Mutating a minibinder against an AIG2-like protein

The target was an AIG2-like family protein from Paracoccaceae.

Target sequence: MHYFAYGNLMDIDLMQSSCPSARPVAVARLDGYELRFVKCTDTAHGGCTLIEDPAAVTWGVHYEMSEQDRAALDDSAGVKERRWALKPVVVKGLDGNDYQTVTYYIPDDRGPHKPTDSYVGPIYKGAEALNLPADYRNRLRTIIDEALATGA

Starting minibinder: KTFLDYVKEFVNEEVVEAFAKALEVLVEKKEAGDEDIIDNFGFMVFRAFQEAMKEKKGLTPEEAAKILQEISKKFKEENPDSEEYKSYFEINI

Predicted structure:
Amino acid sequence: MHYFAYGNLMDIDLMQSSCPSARPVAVARLDGYELRFVKCTDTAHGGCTLIEDPAAVTWGVHYEMSEQDRAALDDSAGVKERRWALKPVVVKGLDGNDYQTVTYYIPDDRGPHKPTDSYVGPIYKGAEALNLPADYRNRLRTIIDEALATGA
Amino acid sequence: KTFLDYVKEFVNEEVVEAFAKALEVLVEKKEAGDEDIIDNFGFMVFRAFQEAMKEKKGLTPEEAAKILQEISKKFKEENPDSEEYKSYFEINI
Repeated sequence: MHYFAYGNLMDIDLMQSSCPSARPVAVARLDGYELRFVKCTDTAHGGCTLIEDPAAVTWGVHYEMSEQDRAALDDSAGVKERRWALKPVVVKGLDGNDYQTVTYYIPDDRGPHKPTDSYVGPIYKGAEALNLPADYRNRLRTIIDEALATGA
Repeated sequence: KTFLDYVKEFVNEEVVEAFAKALEVLVEKKEAGDEDIIDNFGFMVFRAFQEAMKEKKGLTPEEAAKILQEISKKFKEENPDSEEYKSYFEINI
């Protein structure tokens, strides 16, 4: 089963706490989308989503995992409650391969979410461990700094 | 039947006691409005169970996570739409 992680689940330790079978396949980019922090339908919850932006690129990691882990992850992400939803995407790996995979987004954006330090920590840890491009890591810091300034 | 009642069916009393103590701290902080706990609660519950299994049974994080998935599955099957189930297993991504 496939998953493209661009948020906190880029941290493999955090990923495996939920999905012990998850294995990184490729560092990859998703063209035409930008990461944002928004609240979901239950406004007590929020996190990473994707918005369309033809000039933007979102970097992350393409995972493989068991069917059991895929199902457990969807359940924990609240897919039945539409807190997050699945999006089929094609990501371009640093290995030169294209991967048809799935990622999460928030289908019902309830406005800006201010993430906590403990939520963003894994994003930075994952970005560093995956050695994401320096210009993207700079852009990611700008996105996070703007979300922290929202005061939600 | 509570989440801890389901945990008791899968692991021994030493693990249950260690996990329950850790879980009580997490719940107390969440109810006090600790935003870092709230934002990461499900992941912290998963890690607390993994640490209890490691400490008391010497299991790897992978082995512990598989057992927790079995507990979660039974809890969910017997209690669909339980607010308690959702409160422990929901994550923000």

Every structure and every verdict on binding here came from computation, and nothing was measured.

1. The D39L, Y85F, I93M mutant's affinity was estimated to be far lower than that of the reference, the best design so far and here the starting one. Binder Asp39 had hydrogen-bonded to target Thr116, Tyr85 had grazed target Asp75, and Ile93 had nestled among target Leu9, Ala77, Trp84 and Tyr104. The mutant could not be placed reliably, so the cause stayed open.

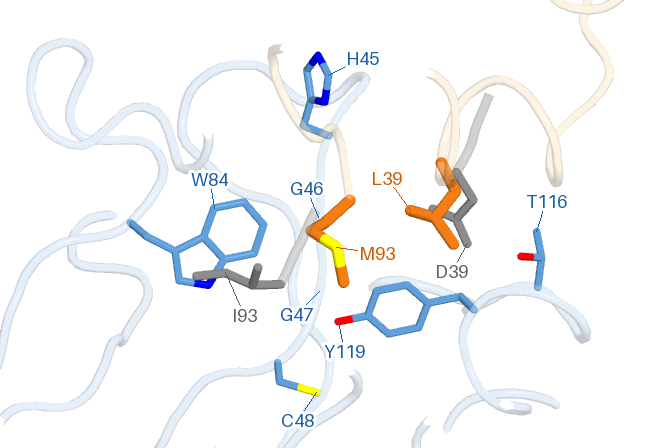
I93M and D39L, overlaid on the reference pose near target Trp84, Thr116 and Tyr119, with old side chains gray, new ones orange and target residues blue. Dashes in these pictures mark polar contacts in a single prediction; the text counts only contacts that most of the models share.

2. With F43L and I93T, predicted affinity sank far below the reference. Binder Phe43 had covered target Leu9 and Leu14, whereas leucine reached only Leu14. Thr93 hydrogen-bonded to target Trp84 but gave up Leu9 and Ala77. Both mutations shrank a nonpolar contact, and the new bond apparently did not compensate.

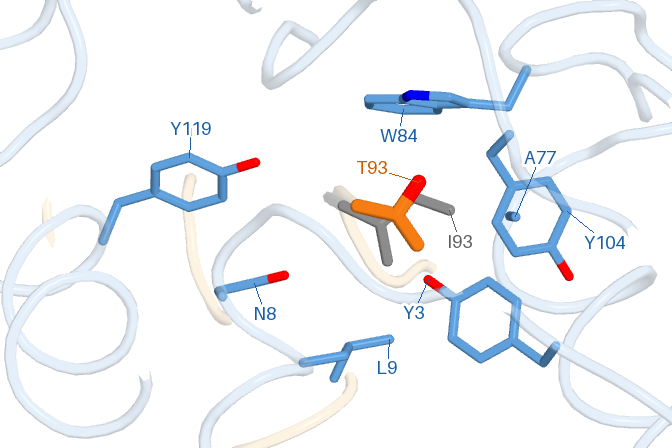
I93T, with target Leu9, Ala77, Trp84 and Tyr104.

3. Next came F43Q, K86I and E90Y, predicted to bind more loosely than the reference. Binder Gln43 merely brushed the target, and Ile86 lost lysine's salt bridge to target Glu81. Tyr90 hydrogen-bonded to that glutamate instead of target His45. A polar amide was plausibly a poor partner for the leucines that Phe43 had covered.

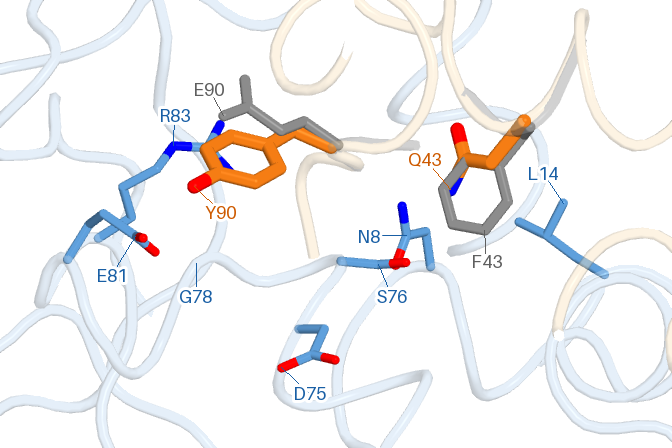
E90Y and F43Q, with target Leu14, Ser76, Glu81 and Arg83.

4. The N40M, A65K, I91V mutant's affinity was computed to be lower than the reference's. Binder Met40 traded a hydrogen bond to target Ser118 for broader packing, and Lys65 left target Pro20 for a salt bridge with Asp13. But the pose shifted, and Val91 lacked Ile91's backbone bonds to target Ser76 and Arg83. Those anchors may have mattered more than the gains.

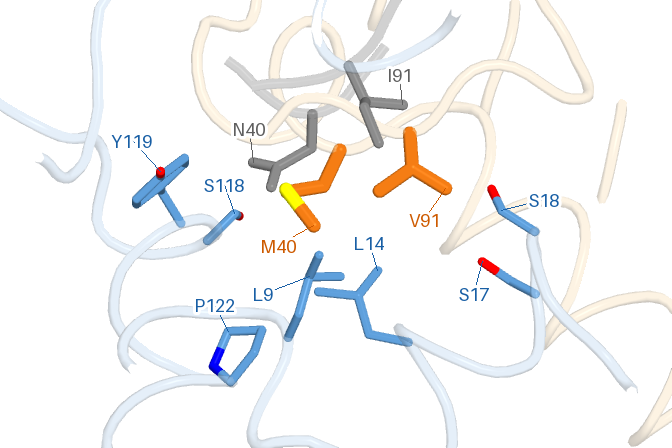
I91V and N40M, with target Leu14, Ser18, Ser118 and Tyr119.

5. With N40T and F43M, modelled affinity fell well below the reference, and no dependable pose emerged. Binder Asn40 had hydrogen-bonded to target Ser118. A flexible methionine perhaps replaced the broad ring of Phe43 poorly, though the two mutations could not be separated.

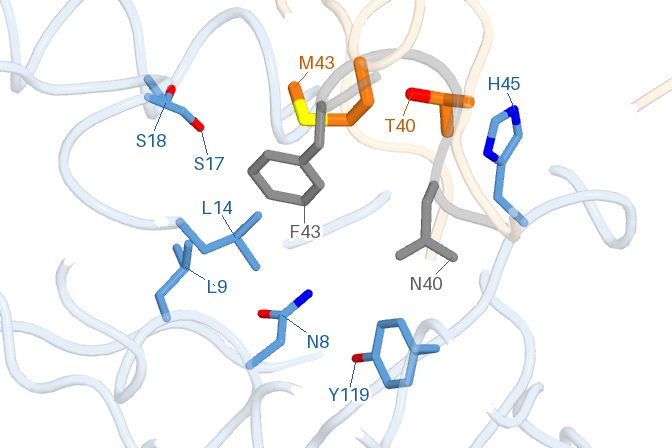
F43M and N40T, overlaid on the reference pose near target Leu9, Leu14 and Ser18.

6. Then came D39H, N40H and F89D, predicted to be much looser than the reference. The mutations replaced the binder's partners for target Thr116 and Ser118, and put a charge on residue 89, whose backbone had bonded to target Ser76. Without a credible model of the complex, none could be singled out.

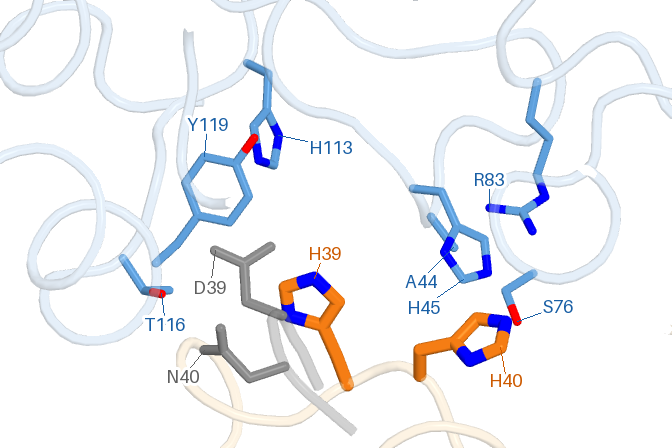
D39H and N40H, overlaid on the reference pose near target His45, Thr116 and Tyr119.

7. The Q69Y, I93P mutant's affinity was estimated to be higher than that of the reference. Binder Tyr69 gave up glutamine's hydrogen bonds to target Ser18 and Asp69 and leaned on target Gln68. Pro93 released target Leu9 but kept Ala77, Trp84, Tyr104 and the backbone bond to Tyr119, while binder Phe43 extended to target Ser17 and Ser18. Proline's rigid, nonpolar ring may have suited this aromatic pocket, although Tyr69 could equally have helped. This mutant became the reference.

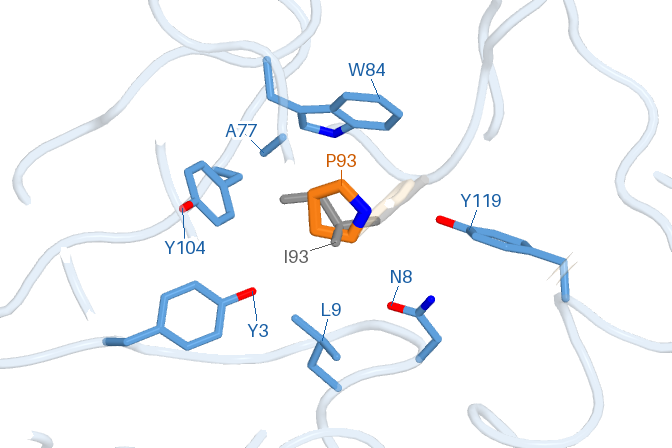
I93P, with target Ala77, Trp84, Tyr104 and Tyr119.

8. With N40T, F43Y and E62D, predicted affinity dropped far below the new reference, and the binder found no convincing position. Tyrosine added a hydroxyl to a ring that had faced target Leu9 and Leu14. Aspartate shortened binder Glu62, which had lain against target Pro20 and Ser21 and paired with Arg23. Either could have hurt, as could Thr40.

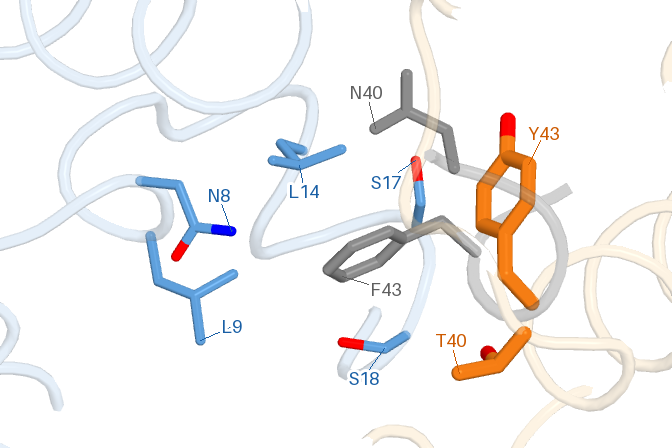
F43Y and N40T, overlaid on the reference pose near target Leu9, Leu14 and Ser17.

9. F46I, R47G and K66R together were predicted to be far looser than the reference. Binder Ile46 touched target Ser17 where phenylalanine had touched Ser18, and Gly47 lost arginine's hydrogen bond and packing with Ser17. Binder residue 66 made no lasting contact either way. Glycine may also have loosened the binder's third helix, where Phe43 lost both serines.

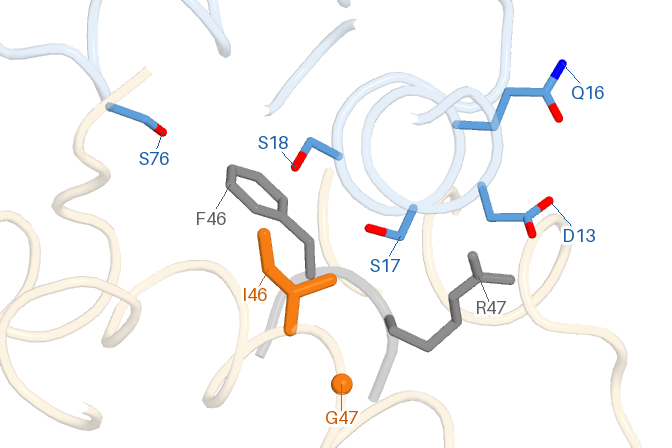
F46I and R47G, with target Gln16, Ser17 and Ser18.

10. The D36L, K66L, N92L mutant's affinity was computed to be much lower than the reference's, with no trustworthy pose. Binder Asp36 and Lys66 had contributed little contact, but Asn92 had hydrogen-bonded to target Arg83, rested on Trp84 and bound Asn8 through its backbone. Leucine has no side-chain hydrogen bonds to offer, making N92L the likeliest suspect.

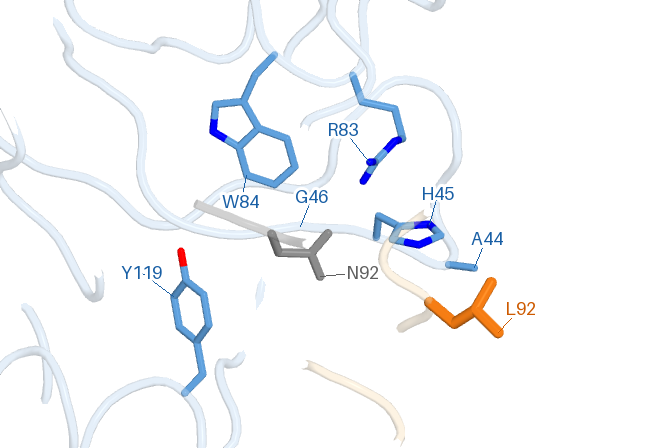
N92L, overlaid on the reference pose near target His45, Arg83 and Trp84.

11. With F43W and P93Y, modelled affinity ended far below the reference. The binder landed differently, with Trp43 on target Val27 and Asn131, and Tyr93 among target Ile12, Asp13, Gln16 and Pro24. Both larger side chains had left their original sites, suggesting that at least one did not fit there.

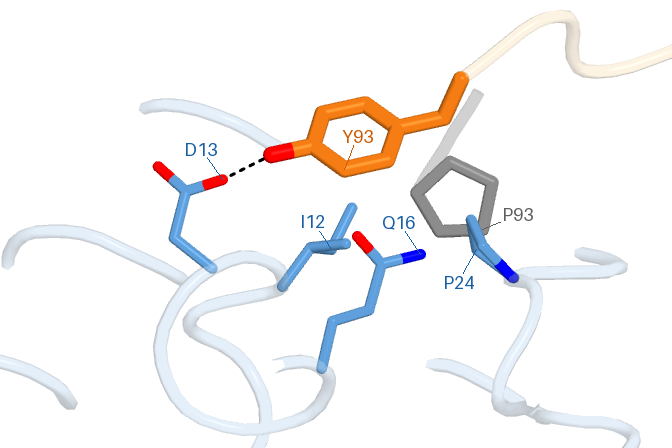
P93Y, with target Ile12, Asp13, Gln16 and Pro24, and the old binder overlaid on the new pose.

12. We then had E62R, F89M and P93A, predicted to be much looser than the reference. No reliable complex was obtained, so the reasons were conjecture. Binder Arg62 would have put a positive charge where glutamate had paired with target Arg23, and Ala93 offered less surface to target Trp84 and Tyr104. The part played by F89M was unclear.

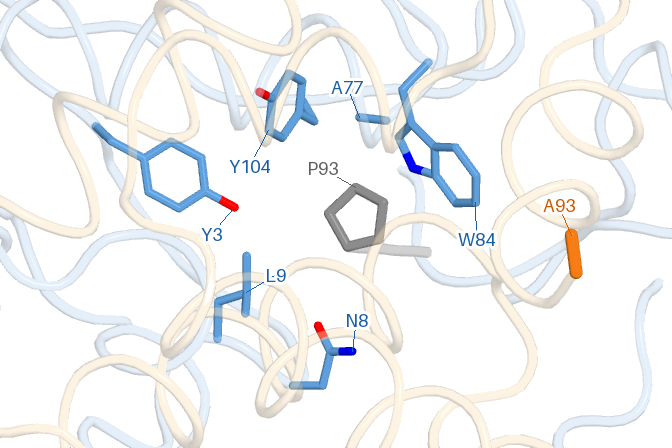
P93A, overlaid on the reference pose near target Ala77, Trp84 and Tyr104.

13. The V15A, N40L, E90T mutant's affinity was estimated to exceed that of the reference. Binder Asn40 had by now only skimmed target Leu14, whereas Leu40 settled against both Leu14 and Ser118. Thr90 surrendered glutamate's hydrogen bond to target His45 and salt bridge to Arg83, and binder residue 15 stayed off the interface. Better nonpolar packing was a plausible explanation, though methionine at 40 had not rescued an earlier mutant. All three mutations were carried forward.

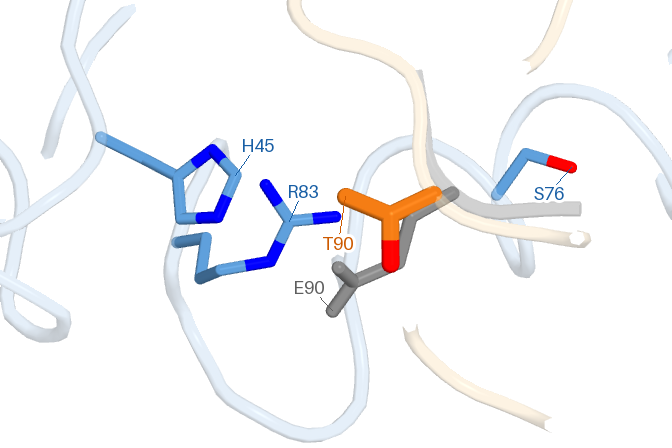
E90T, with target His45, Ser76 and Arg83.

14. With F43V, E62P and K66L, predicted affinity sank well below the reference. Binder Val43 kept target Leu14 but lost Leu9 and Ser18. Pro62 kept target Pro20 but lost Ser21 and the salt bridge to Arg23. Leu66 touched target Gln68 just as lysine had, so the two shortened side chains seemed the likelier causes.

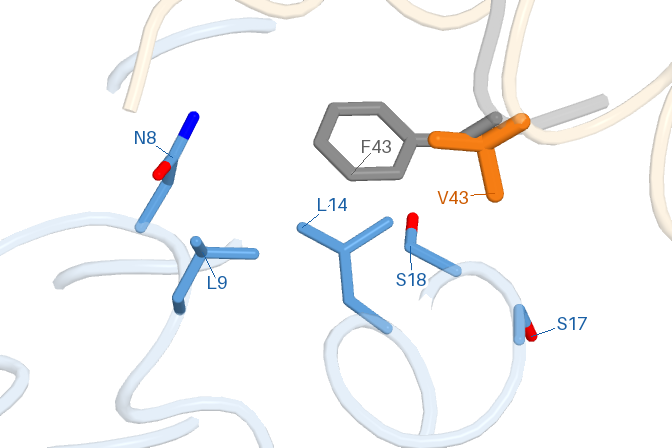
F43V, with target Leu9, Leu14 and Ser18.

15. F10R, M44E and F46N together were predicted to bind more tightly than the reference. Binder Asn46 hydrogen-bonded to target Ser18, against which phenylalanine had simply rested, and an amide is a natural partner for a hydroxyl. Binder residues 10 and 44 had no steady target contact before or after, though they might have acted indirectly. This mutant took over as the reference.

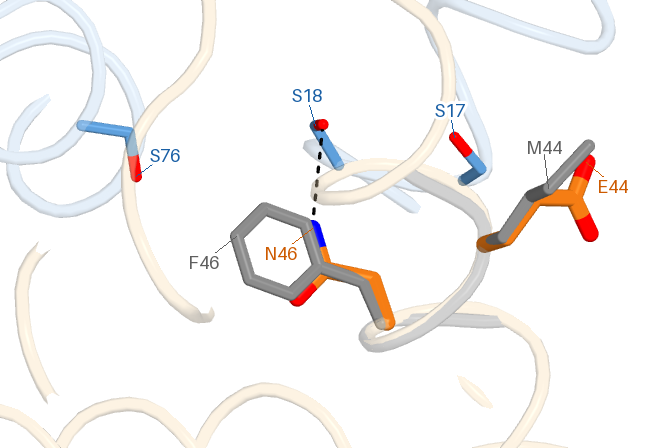
F46N and M44E, with target Ser17, Ser18 and Ser76.

16. The P61A, E62L, Y69D mutant's affinity was computed to be far lower than the reference's. Binder Ala61 still touched target Pro20, but Leu62 lost Pro20 and the salt bridge to Arg23. Binder Tyr69 had by this stage lain across target Ala71, Ala72 and Asp75, hydrogen-bonding to the last. Aspartate lost those contacts and sat near Asp75, so repulsion probably added to the damage.

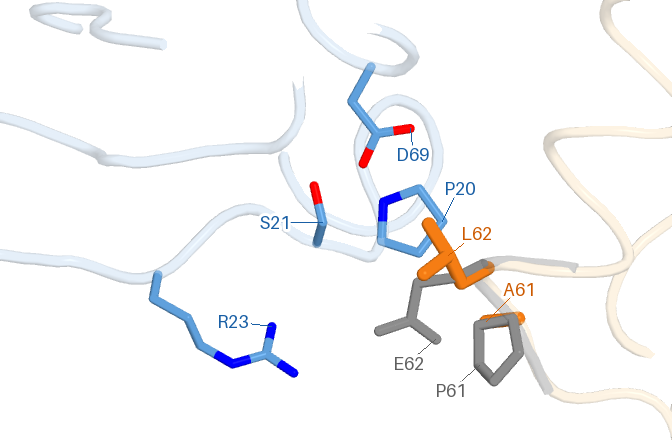
E62L and P61A, with target Pro20, Ser21 and Arg23.

The best design overall was mutant 15, carrying F10R, V15A, N40L, M44E, F46N, Q69Y, E90T and I93P. It had a confidently modelled interface and was predicted to bind far better than the starting design.

Final minibinder: KTFLDYVKERVNEEAVEAFAKALEVLVEKKEAGDEDIIDLFGFEVNRAFQEAMKEKKGLTPEEAAKILYEISKKFKEENPDSEEYKSYFTINP

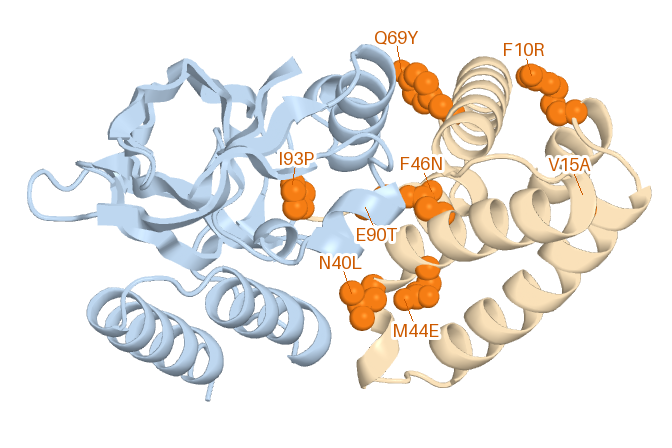
The final complex, with the target pale blue, the binder pale orange and the side chains that differ from the start as orange spheres.

So what did this target want? Mutations always came in groups, so each preference remains an inference. The predictions favored phenylalanine at binder position 43, over target Leu9 and Leu14, with leucine nearby at 40. Every mutant that replaced Phe43, whether with something smaller, larger or more polar, lost ground. At the binder's tail, they favored backbone bonds from residues 89 and 91 to target Ser76, a hydrogen-bonding Asn92, and a compact, nonpolar Pro93 against target Trp84 and Tyr104.

Elsewhere, the predictions favored matched polar partners: binder Asp39 for target Thr116, Asn46 for Ser18, Glu62 for Arg23, and Tyr69 for Asp75 and its neighboring alanines. Binder position 90 did not appear to need its charge. They argued against disturbing Phe43, shortening Glu62 or removing its negative charge, putting glycine at binder position 47 or an acid at 69, and making residue 93 bulky, polar or very small.